Designing a nanobody against ribosome-binding factor A

The starting design is a nanobody that rests its CDR2 and CDR3 loops against ribosome-binding factor A from Methylobacterium. All structures and effects on binding here come from computer prediction, not experiment.

Target sequence: MVDTEITPALKDAIETVIRQELGRFGIAQVEAIGTEDHDGDPVIRVLVHYSHADAEPDPKVASETITKLNDRLFELKEPRFAYISHDVPEVVRRRRGRP

Starting nanobody: QVQLQESGGGLVQAGGSLRLTCALSERSISDFNAGWFRQPPGKEREFVASLYALNGFTHYTDSVKGRFTISRDNAENTLYLQMNSLKTEDTAVYYCAATGPYNGRFRKYAKYWGQGTQVTVSS

This is the structural model for those sequences.
């Protein structure tokens, strides 16, 4: 039986780490879902929705956040690895509006 | 250095049961995510079941759900696979495998392997 549940306590712990590490970039929402990766291993997909189109953290900050999140999951005895996806709002470009 | 030794394979009629045992040495089973793979005749090795060290969660491939049970005994340092309601399709060499408790991607990082034990299910 695949355990895909994310408990409220686990969601809160994930969101706490995400806001501590990435909050300065302007976060609109954090989602966390249990799923499987390509190998069939149970994993957690964390989706970070940013408020602004130019907010995305640089690769070093993103990498350090993955490390800190997974260290916290280990402390909580959560064995699933967490992947982080970064979702920035689309910049709407109009022909007249973008010289 | 952990070493894994399977036992309990054999010939059984369809509908029967077998219990596979994987004995670990040199290290405690509680330090490992562990599980079972099998290789049917002429096919690639496939995942059967896993048990995660940190929280004891189990995962099964769909074809064995409700029929197979993975468990462990930390005092005996063993991993078990109880196989009930066996089918001819379950005929395979069964392998015990393990990886460390970090990064619960057992199927991706299974690193330590036993030699395999043959299970043959006849009709």
């Amino acid at each position: 039986m695949v355990d895909t549940e994310i408990t409220p306590a686990l969601k809160d712990a994930i969101e706490t780490v995400i806001r501590q590490e990435l909050g300065r970039f302007g976060i609109a929402q954090v989602e966390a879902i249990g799923t499987e990766d390509h190998d069939g291993d149970p994993v957690i997909r964390v989706l970070v929705h940013y408020s602004h189109a130019d907010a995305e953290p640089d690769p070093k900050v993103a990498s350090e956040t993955i490390t800190k999140l997974n260290d916290r999951l280990f402390e909580l005895k959560e064995p699933r690895f967490a992947y982080i996806s970064h979702d920035v709002p689309e910049v709407v470009r109009r022909r007249r509006g973008r010289p | 250095q952990v070493q894994l030794q399977e036992s309990g394979g054999g010939l059984v009629q369809a509908g029967g049961s077998l219990r596979l045992t994987c004995a670990l040495s040199e290290r405690s089973i509680s330090d490992f995510n562990a599980g079972w793979f099998r290789q049917p005749p002429g096919k690639e090795r496939e995942f059967v079941a896993s048990l995660y060290a940190l929280n004891g969660f189990t995962h099964y491939t769909d074809s064995v759900k409700g029929r197979f049970t993975i468990s462990r005994d930390n005092a005996e340092n063993t991993l078990y696979l109880q196989m009930n309601s066996l089918k001819t399709e379950d005929t395979a060499v069964y392998y015990c495998a393990a990886t460390g408790p970090y990064n619960g991607r057992f199927r991706k990082y299974a690193k330590y392997w036993g030699q395999g034990t043959q299970v043959t299910v006849s009709s």

Numbering runs sequentially along each chain, not by an antibody scheme. In CDR2, Tyr52, Leu54 and Asn55 gather around the target's loop residue Pro79, while Phe57 touches target Asp3 and His59 hydrogen-bonds to target Glu36. In CDR3, Tyr102 meets the target's helical Phe74, and residues 105 to 108 follow an acidic strand and turn around target Asp41. Mutations always refer to the nanobody.

1. What happens when Phe57 in CDR2 is changed to Leu? The mutation is predicted to improve binding. Phe lay against target Asp3, whereas Leu settles on Pro79 and Arg80, where a compact nonpolar side chain may fit better. Elsewhere, His59 gains packing against target Glu36, and Arg105 loses touch with target Val43. This design becomes the running best.

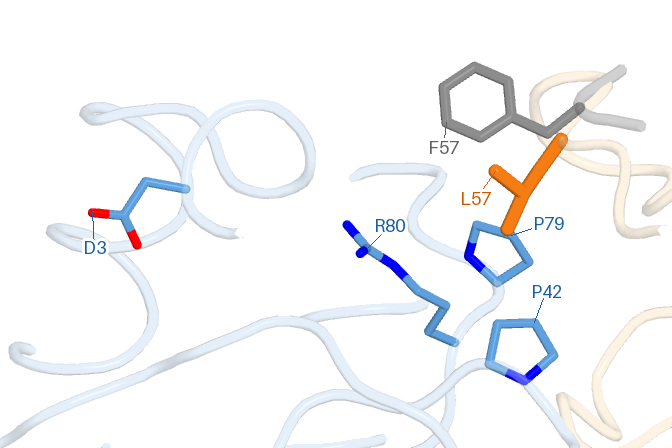
Phe57 to Leu near target Asp3, Pro79 and Arg80, with the old side chain gray, the new one orange and target residues blue. Only one of the repeated predictions is pictured each time, with dashes for its possible hydrogen bonds; some don't hold up in repeat predictions, and the text doesn't count them.

2. How does the design take His59 to Glu in CDR2, with Arg105 to Trp and Lys108 to Trp in CDR3? It scores far below the running best, and no reliable pose emerges. His59 hydrogen-bonded to target Glu36, Arg105 to Tyr83, and the Lys108 backbone to Asp41. Adding an acid and removing two positive charges probably suits this acidic surface poorly.

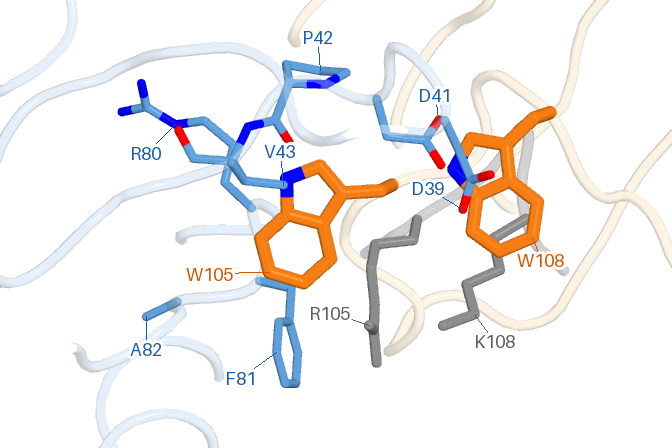
Arg105 to Trp and Lys108 to Trp, laid onto the earlier pose near target Asp41, Val43 and Phe81.

3. What about Tyr102 to Leu, Arg105 to Tyr and Phe106 to Arg, all in CDR3? The calculation strongly disfavors the set and cannot place it confidently. Tyr102 touched target Phe74, and the Phe106 backbone bonded to Asp41. Arg105 lay along target Asp41 and Phe81 while bonding to Tyr83, a combination a rigid ring may not reproduce.

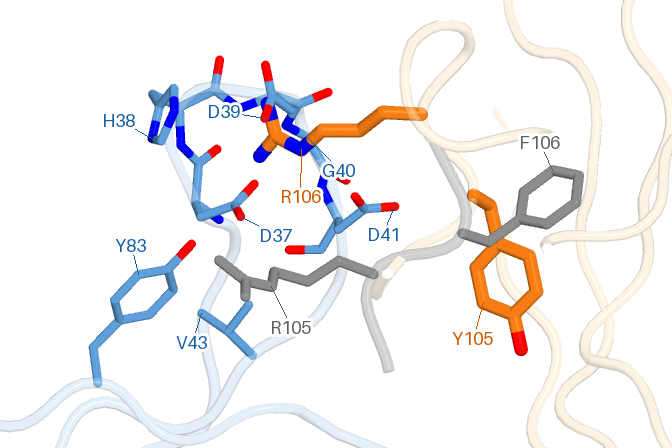
Arg105 to Tyr and Phe106 to Arg, laid onto the earlier pose near target Asp41, Val43 and Tyr83.

4. Where do Tyr102 to Arg, Asn103 to Leu and Arg107 to Lys take CDR3? Together they score above the running best and are carried forward. Arg102 keeps the contact with target Phe74 and adds a salt bridge to Asp71. Lys107 retains the hydrogen bonds to target Asp39 and Asp41, with less packing, and neither residue at 103 makes steady contact. The salt bridge may help, but no mutation is isolated.

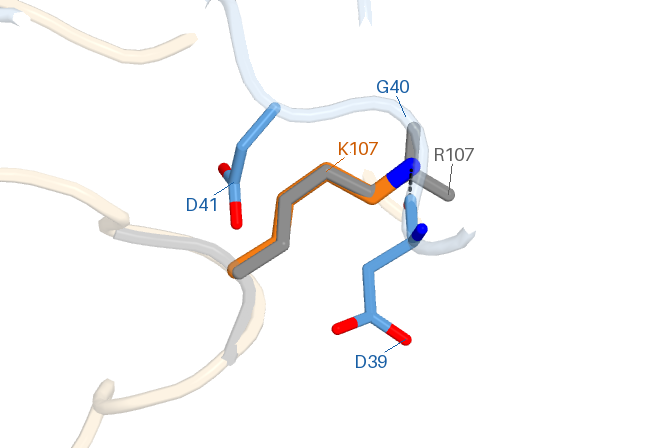
Arg107 to Lys beside target Asp39, Gly40 and Asp41.

5. What does Lys107 to His do on its own in CDR3? It is predicted to impair binding severely, leaving the pose uncertain. Lys lay against target Asp41 and reached the backbone of Asp39. His is shorter and mostly uncharged, so this acidic turn seems to call for the reach and charge that Lys and Arg share.

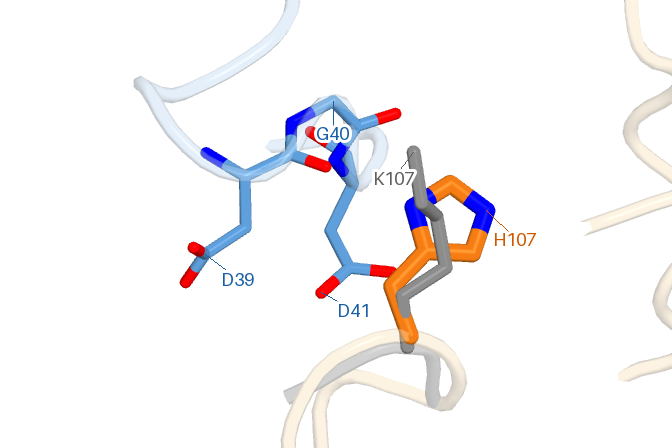
Lys107 to His, laid onto the earlier pose beside target Asp39, Gly40 and Asp41.

6. How do Tyr52 to Gly in CDR2 and Lys108 to Tyr in CDR3 fare? The pair is heavily disfavored by the calculation, with no dependable placement. Gly removes the ring that covered target Pro42 and Pro79. Lys108 bonded to target Asp41 through its backbone, which Tyr could also do, though its charge may matter too.

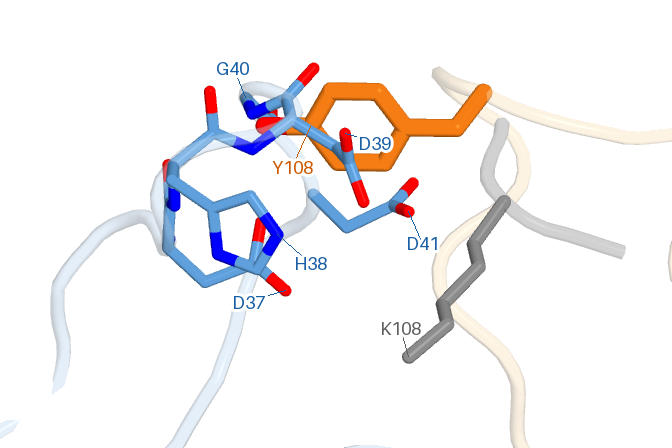
Lys108 to Tyr, laid onto the earlier pose near target Asp37, Asp39 and Asp41.

7. What follows from Tyr52 to Ser and Leu57 to Lys in CDR2, plus Phe106 to Arg in CDR3? The variant scores far below the running best and finds no convincing pose. Tyr52 and Leu57 both leaned on target Pro79, with Leu57 also meeting Val2 and Arg80. Ser offers little nonpolar surface, and Lys may be repelled by Arg80. The role of Phe106, bonded to target Asp41 through its backbone, is unclear.

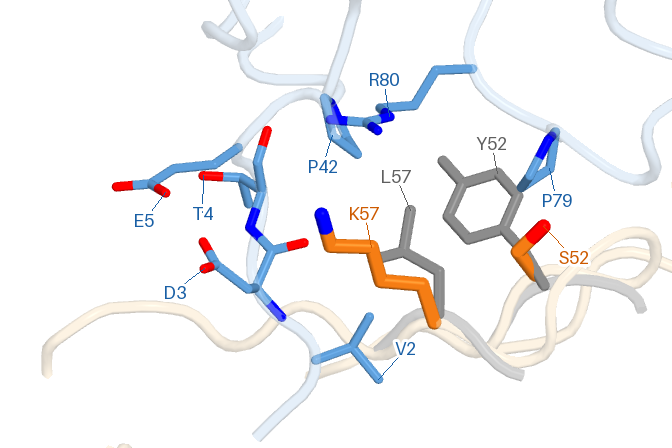
Leu57 to Lys and Tyr52 to Ser, laid onto the earlier pose near target Val2, Pro42, Pro79 and Arg80.

8. What is the effect of His59 to Glu in CDR2 with Gly104 to Ser in CDR3? Predicted binding is greatly impaired, and the pose is unresolved. Glu would face target Glu36, the former partner of His59, and like charges repel. Gly104 only grazed target Pro42 and the Pro79 to Phe81 loop, but may leave no room for a side chain.

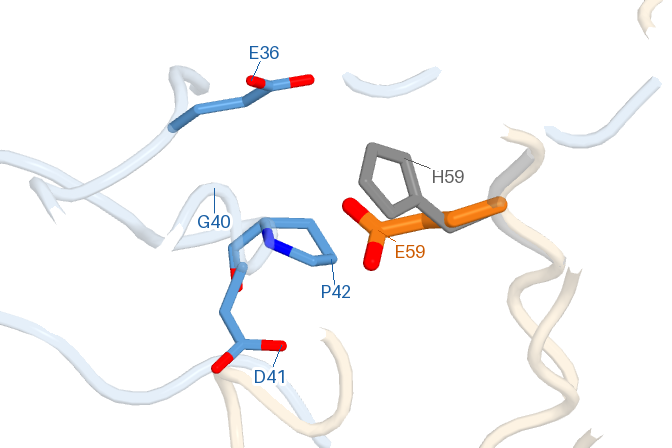
His59 to Glu, laid onto the earlier pose near target Glu36, Gly40 and Pro42.

9. And His59 to Asn alone, in CDR2? The calculation strongly disfavors it. The hydrogen bond to target Glu36 disappears, and packing on Pro42 fades to a faint touch. Since Asn is neutral, avoiding repulsion seems insufficient: the position appears to need the reach and ring of His.

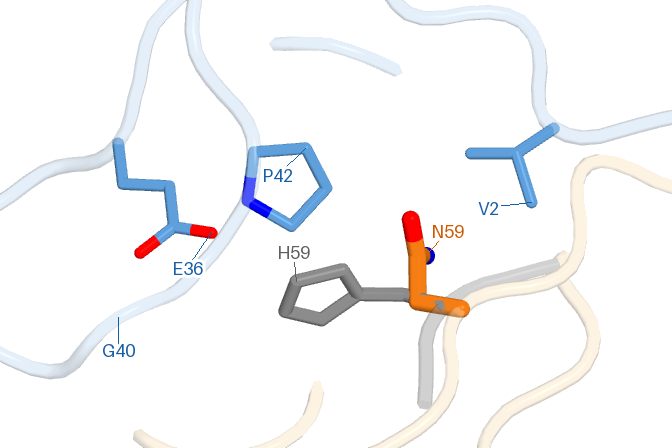
His59 to Asn beside target Glu36, Gly40 and Pro42.

10. What comes of Asn55 to Val in CDR2, with Pro101 to Leu and Lys107 to Ile in CDR3? The combination falls far below the running best and cannot be placed reliably. Asn55 rested on target Pro79, and Pro101 just brushed Phe74. Ile107 cannot make the side-chain bond to target Asp39, a plausible cause given step 5, though the other mutations may contribute.

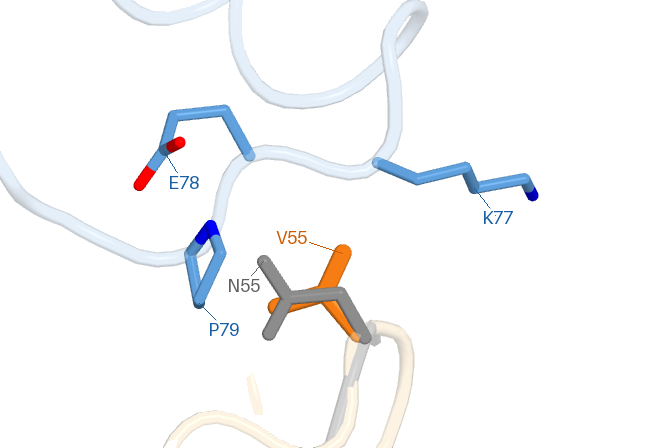
Asn55 to Val, laid onto the earlier pose near target Lys77, Glu78 and Pro79.

11. How does CDR3 respond to Arg102 to Trp and Gly104 to Leu? Binding is predicted to be badly impaired, and the modelled pose is doubtful. Trp cannot form the salt bridge to target Asp71, although the earlier Tyr also did without it. Leu104 may crowd the target's Pro79 to Phe81 loop.

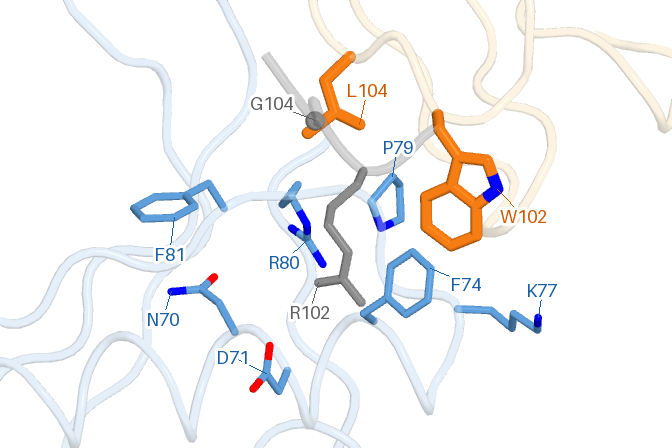
Gly104 to Leu and Arg102 to Trp near target Asp71, Phe74, Pro79 and Phe81.

12. What if Leu54 goes to Arg and Leu57 to Val in CDR2, and Phe106 to Leu in CDR3? The set is strongly disfavored by the calculation, with no trustworthy pose. Leu54 nestled against target Phe74, Lys77 and Pro79, where Arg would bring like charges together. Val57 may fall short of target Val2 and Arg80. Phe106's backbone bond does not reveal what its ring contributes.

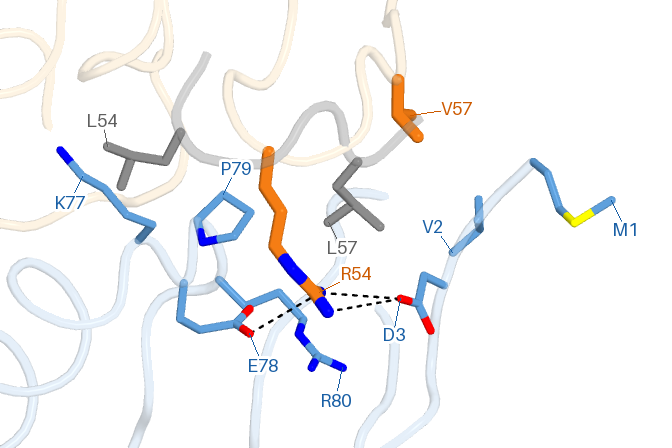
Leu54 to Arg and Leu57 to Val near target Val2, Lys77, Pro79 and Arg80.

13. What do Thr58 to Leu in CDR2 and Pro101 to Met in CDR3 bring? The calculation favors the pair, and it becomes the running best. Met101 packs against target Phe74, which Pro only skimmed, while position 58 gives up a faint touch on Val2. Arg102 loses its salt bridge to target Asp71, so that bridge seems dispensable. Flexible, nonpolar Met suits an aromatic ring, but the mutations are not tested separately.

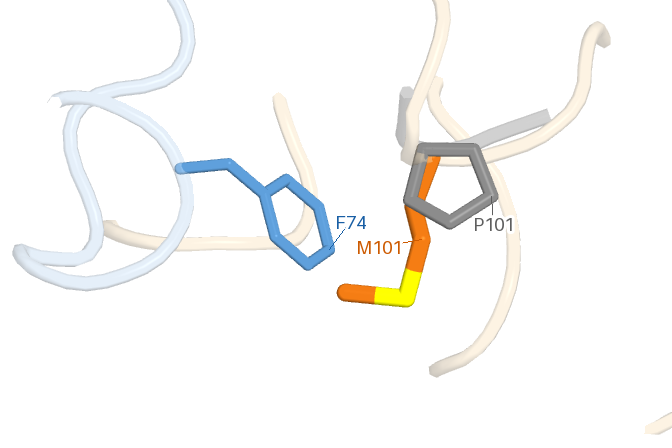
Pro101 to Met beside target Phe74.

14. How do Leu58 to Tyr in CDR2, and Arg105 to Ile and Lys107 to Glu in CDR3, compare? They score far below the running best, without a settled pose. Leu58 had no steady contact to lose. Ile105 cannot hydrogen-bond to target Tyr83, and Glu107 puts a negative charge by Asp39 and Asp41, probably inviting repulsion.

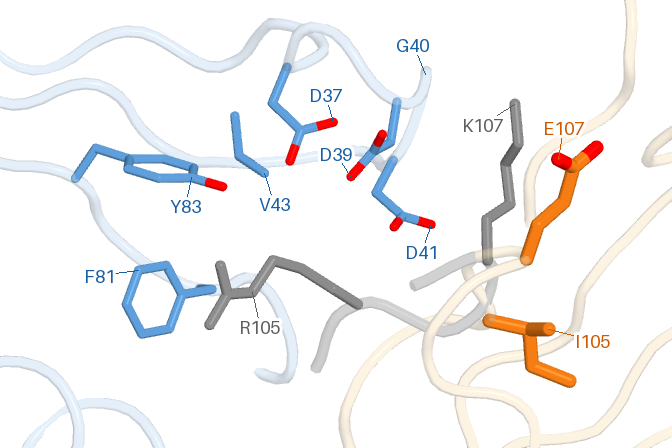
Arg105 to Ile and Lys107 to Glu, laid onto the earlier pose near target Asp39, Asp41 and Tyr83.

15. What results from Tyr52 to Arg and Leu54 to Ile in CDR2, with Gly104 to Ser in CDR3? These are predicted to impair binding sharply, and the placement is uncertain. Arg replaces the ring on target Pro42 and Pro79, Ile reshapes the contact with Phe74 and Lys77, and Ser may crowd the neighboring loop. Any of them could be responsible.

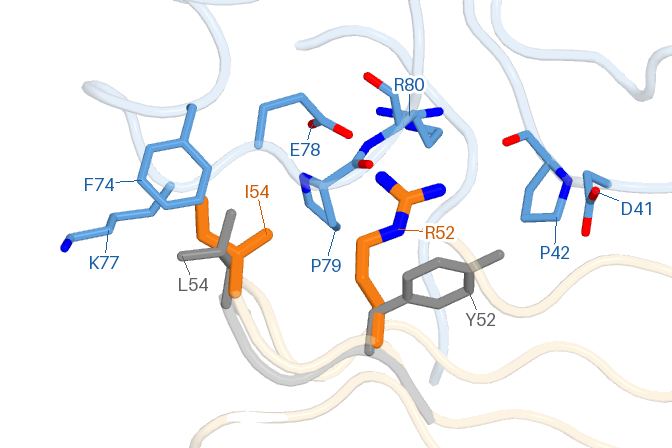
Leu54 to Ile and Tyr52 to Arg, laid onto the earlier pose near target Pro42, Phe74, Lys77 and Pro79.

16. What happens with Ala34 to Met in CDR1, Leu57 to Tyr in CDR2 and Leu103 to Asn in CDR3? The calculation disfavors the variant by a wide margin. Tyr57 shifts to target Pro42, abandoning Val2, Pro79 and Arg80. This echoes step 1, where Leu outdid another aromatic residue. Positions 34 and 103 make no steady contact before or after, but indirect effects remain possible.

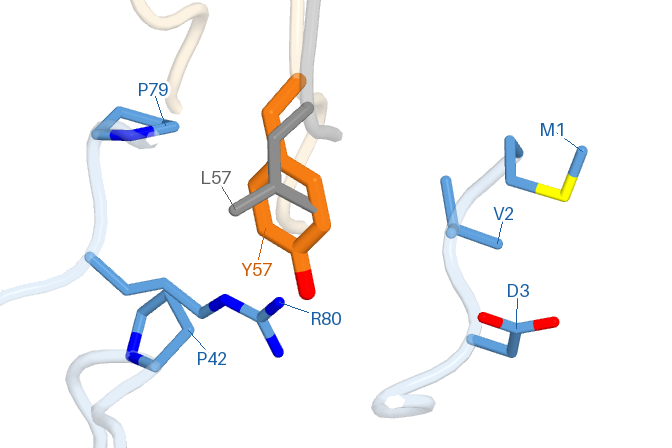
Leu57 to Tyr near target Val2, Pro42, Pro79 and Arg80.

The best design overall is the one from step 13, combining Phe57 to Leu, Thr58 to Leu, Pro101 to Met, Tyr102 to Arg, Asn103 to Leu and Arg107 to Lys. It scores far above the start, with a confidently predicted interface.

Final nanobody: QVQLQESGGGLVQAGGSLRLTCALSERSISDFNAGWFRQPPGKEREFVASLYALNGLLHYTDSVKGRFTISRDNAENTLYLQMNSLKTEDTAVYYCAATGMRLGRFKKYAKYWGQGTQVTVSS

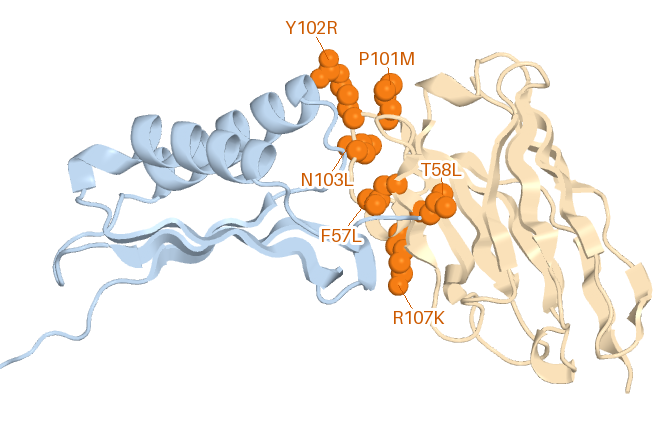
The final complex, with the target pale blue, the nanobody pale orange and side chains that differ from the start as orange spheres.

The predictions favor a binder that covers nonpolar patches and complements an acidic edge. Around target Pro42, Phe74 and Pro79, they favor Tyr52, Leu54, Leu57 and Met101, with Asn55 and Arg102 adding packing. Along the edge, they favor His59 for target Glu36, Arg105 for Asp41 and Tyr83, and a long, positive side chain at 107 for the Asp39 turn, while the backbone of residues 106 to 108 bonds to Asp41.

Single mutations give the firmest guidance: Leu over Phe at 57, His over Asn at 59, and Lys over His at 107. More tentatively, because the mutations come in groups, the predictions argue against acids facing the acidic edge, small or charged residues at 52, positive charges at 54 or 57, replacing Arg105, Phe106 or Lys108, and adding a side chain at Gly104.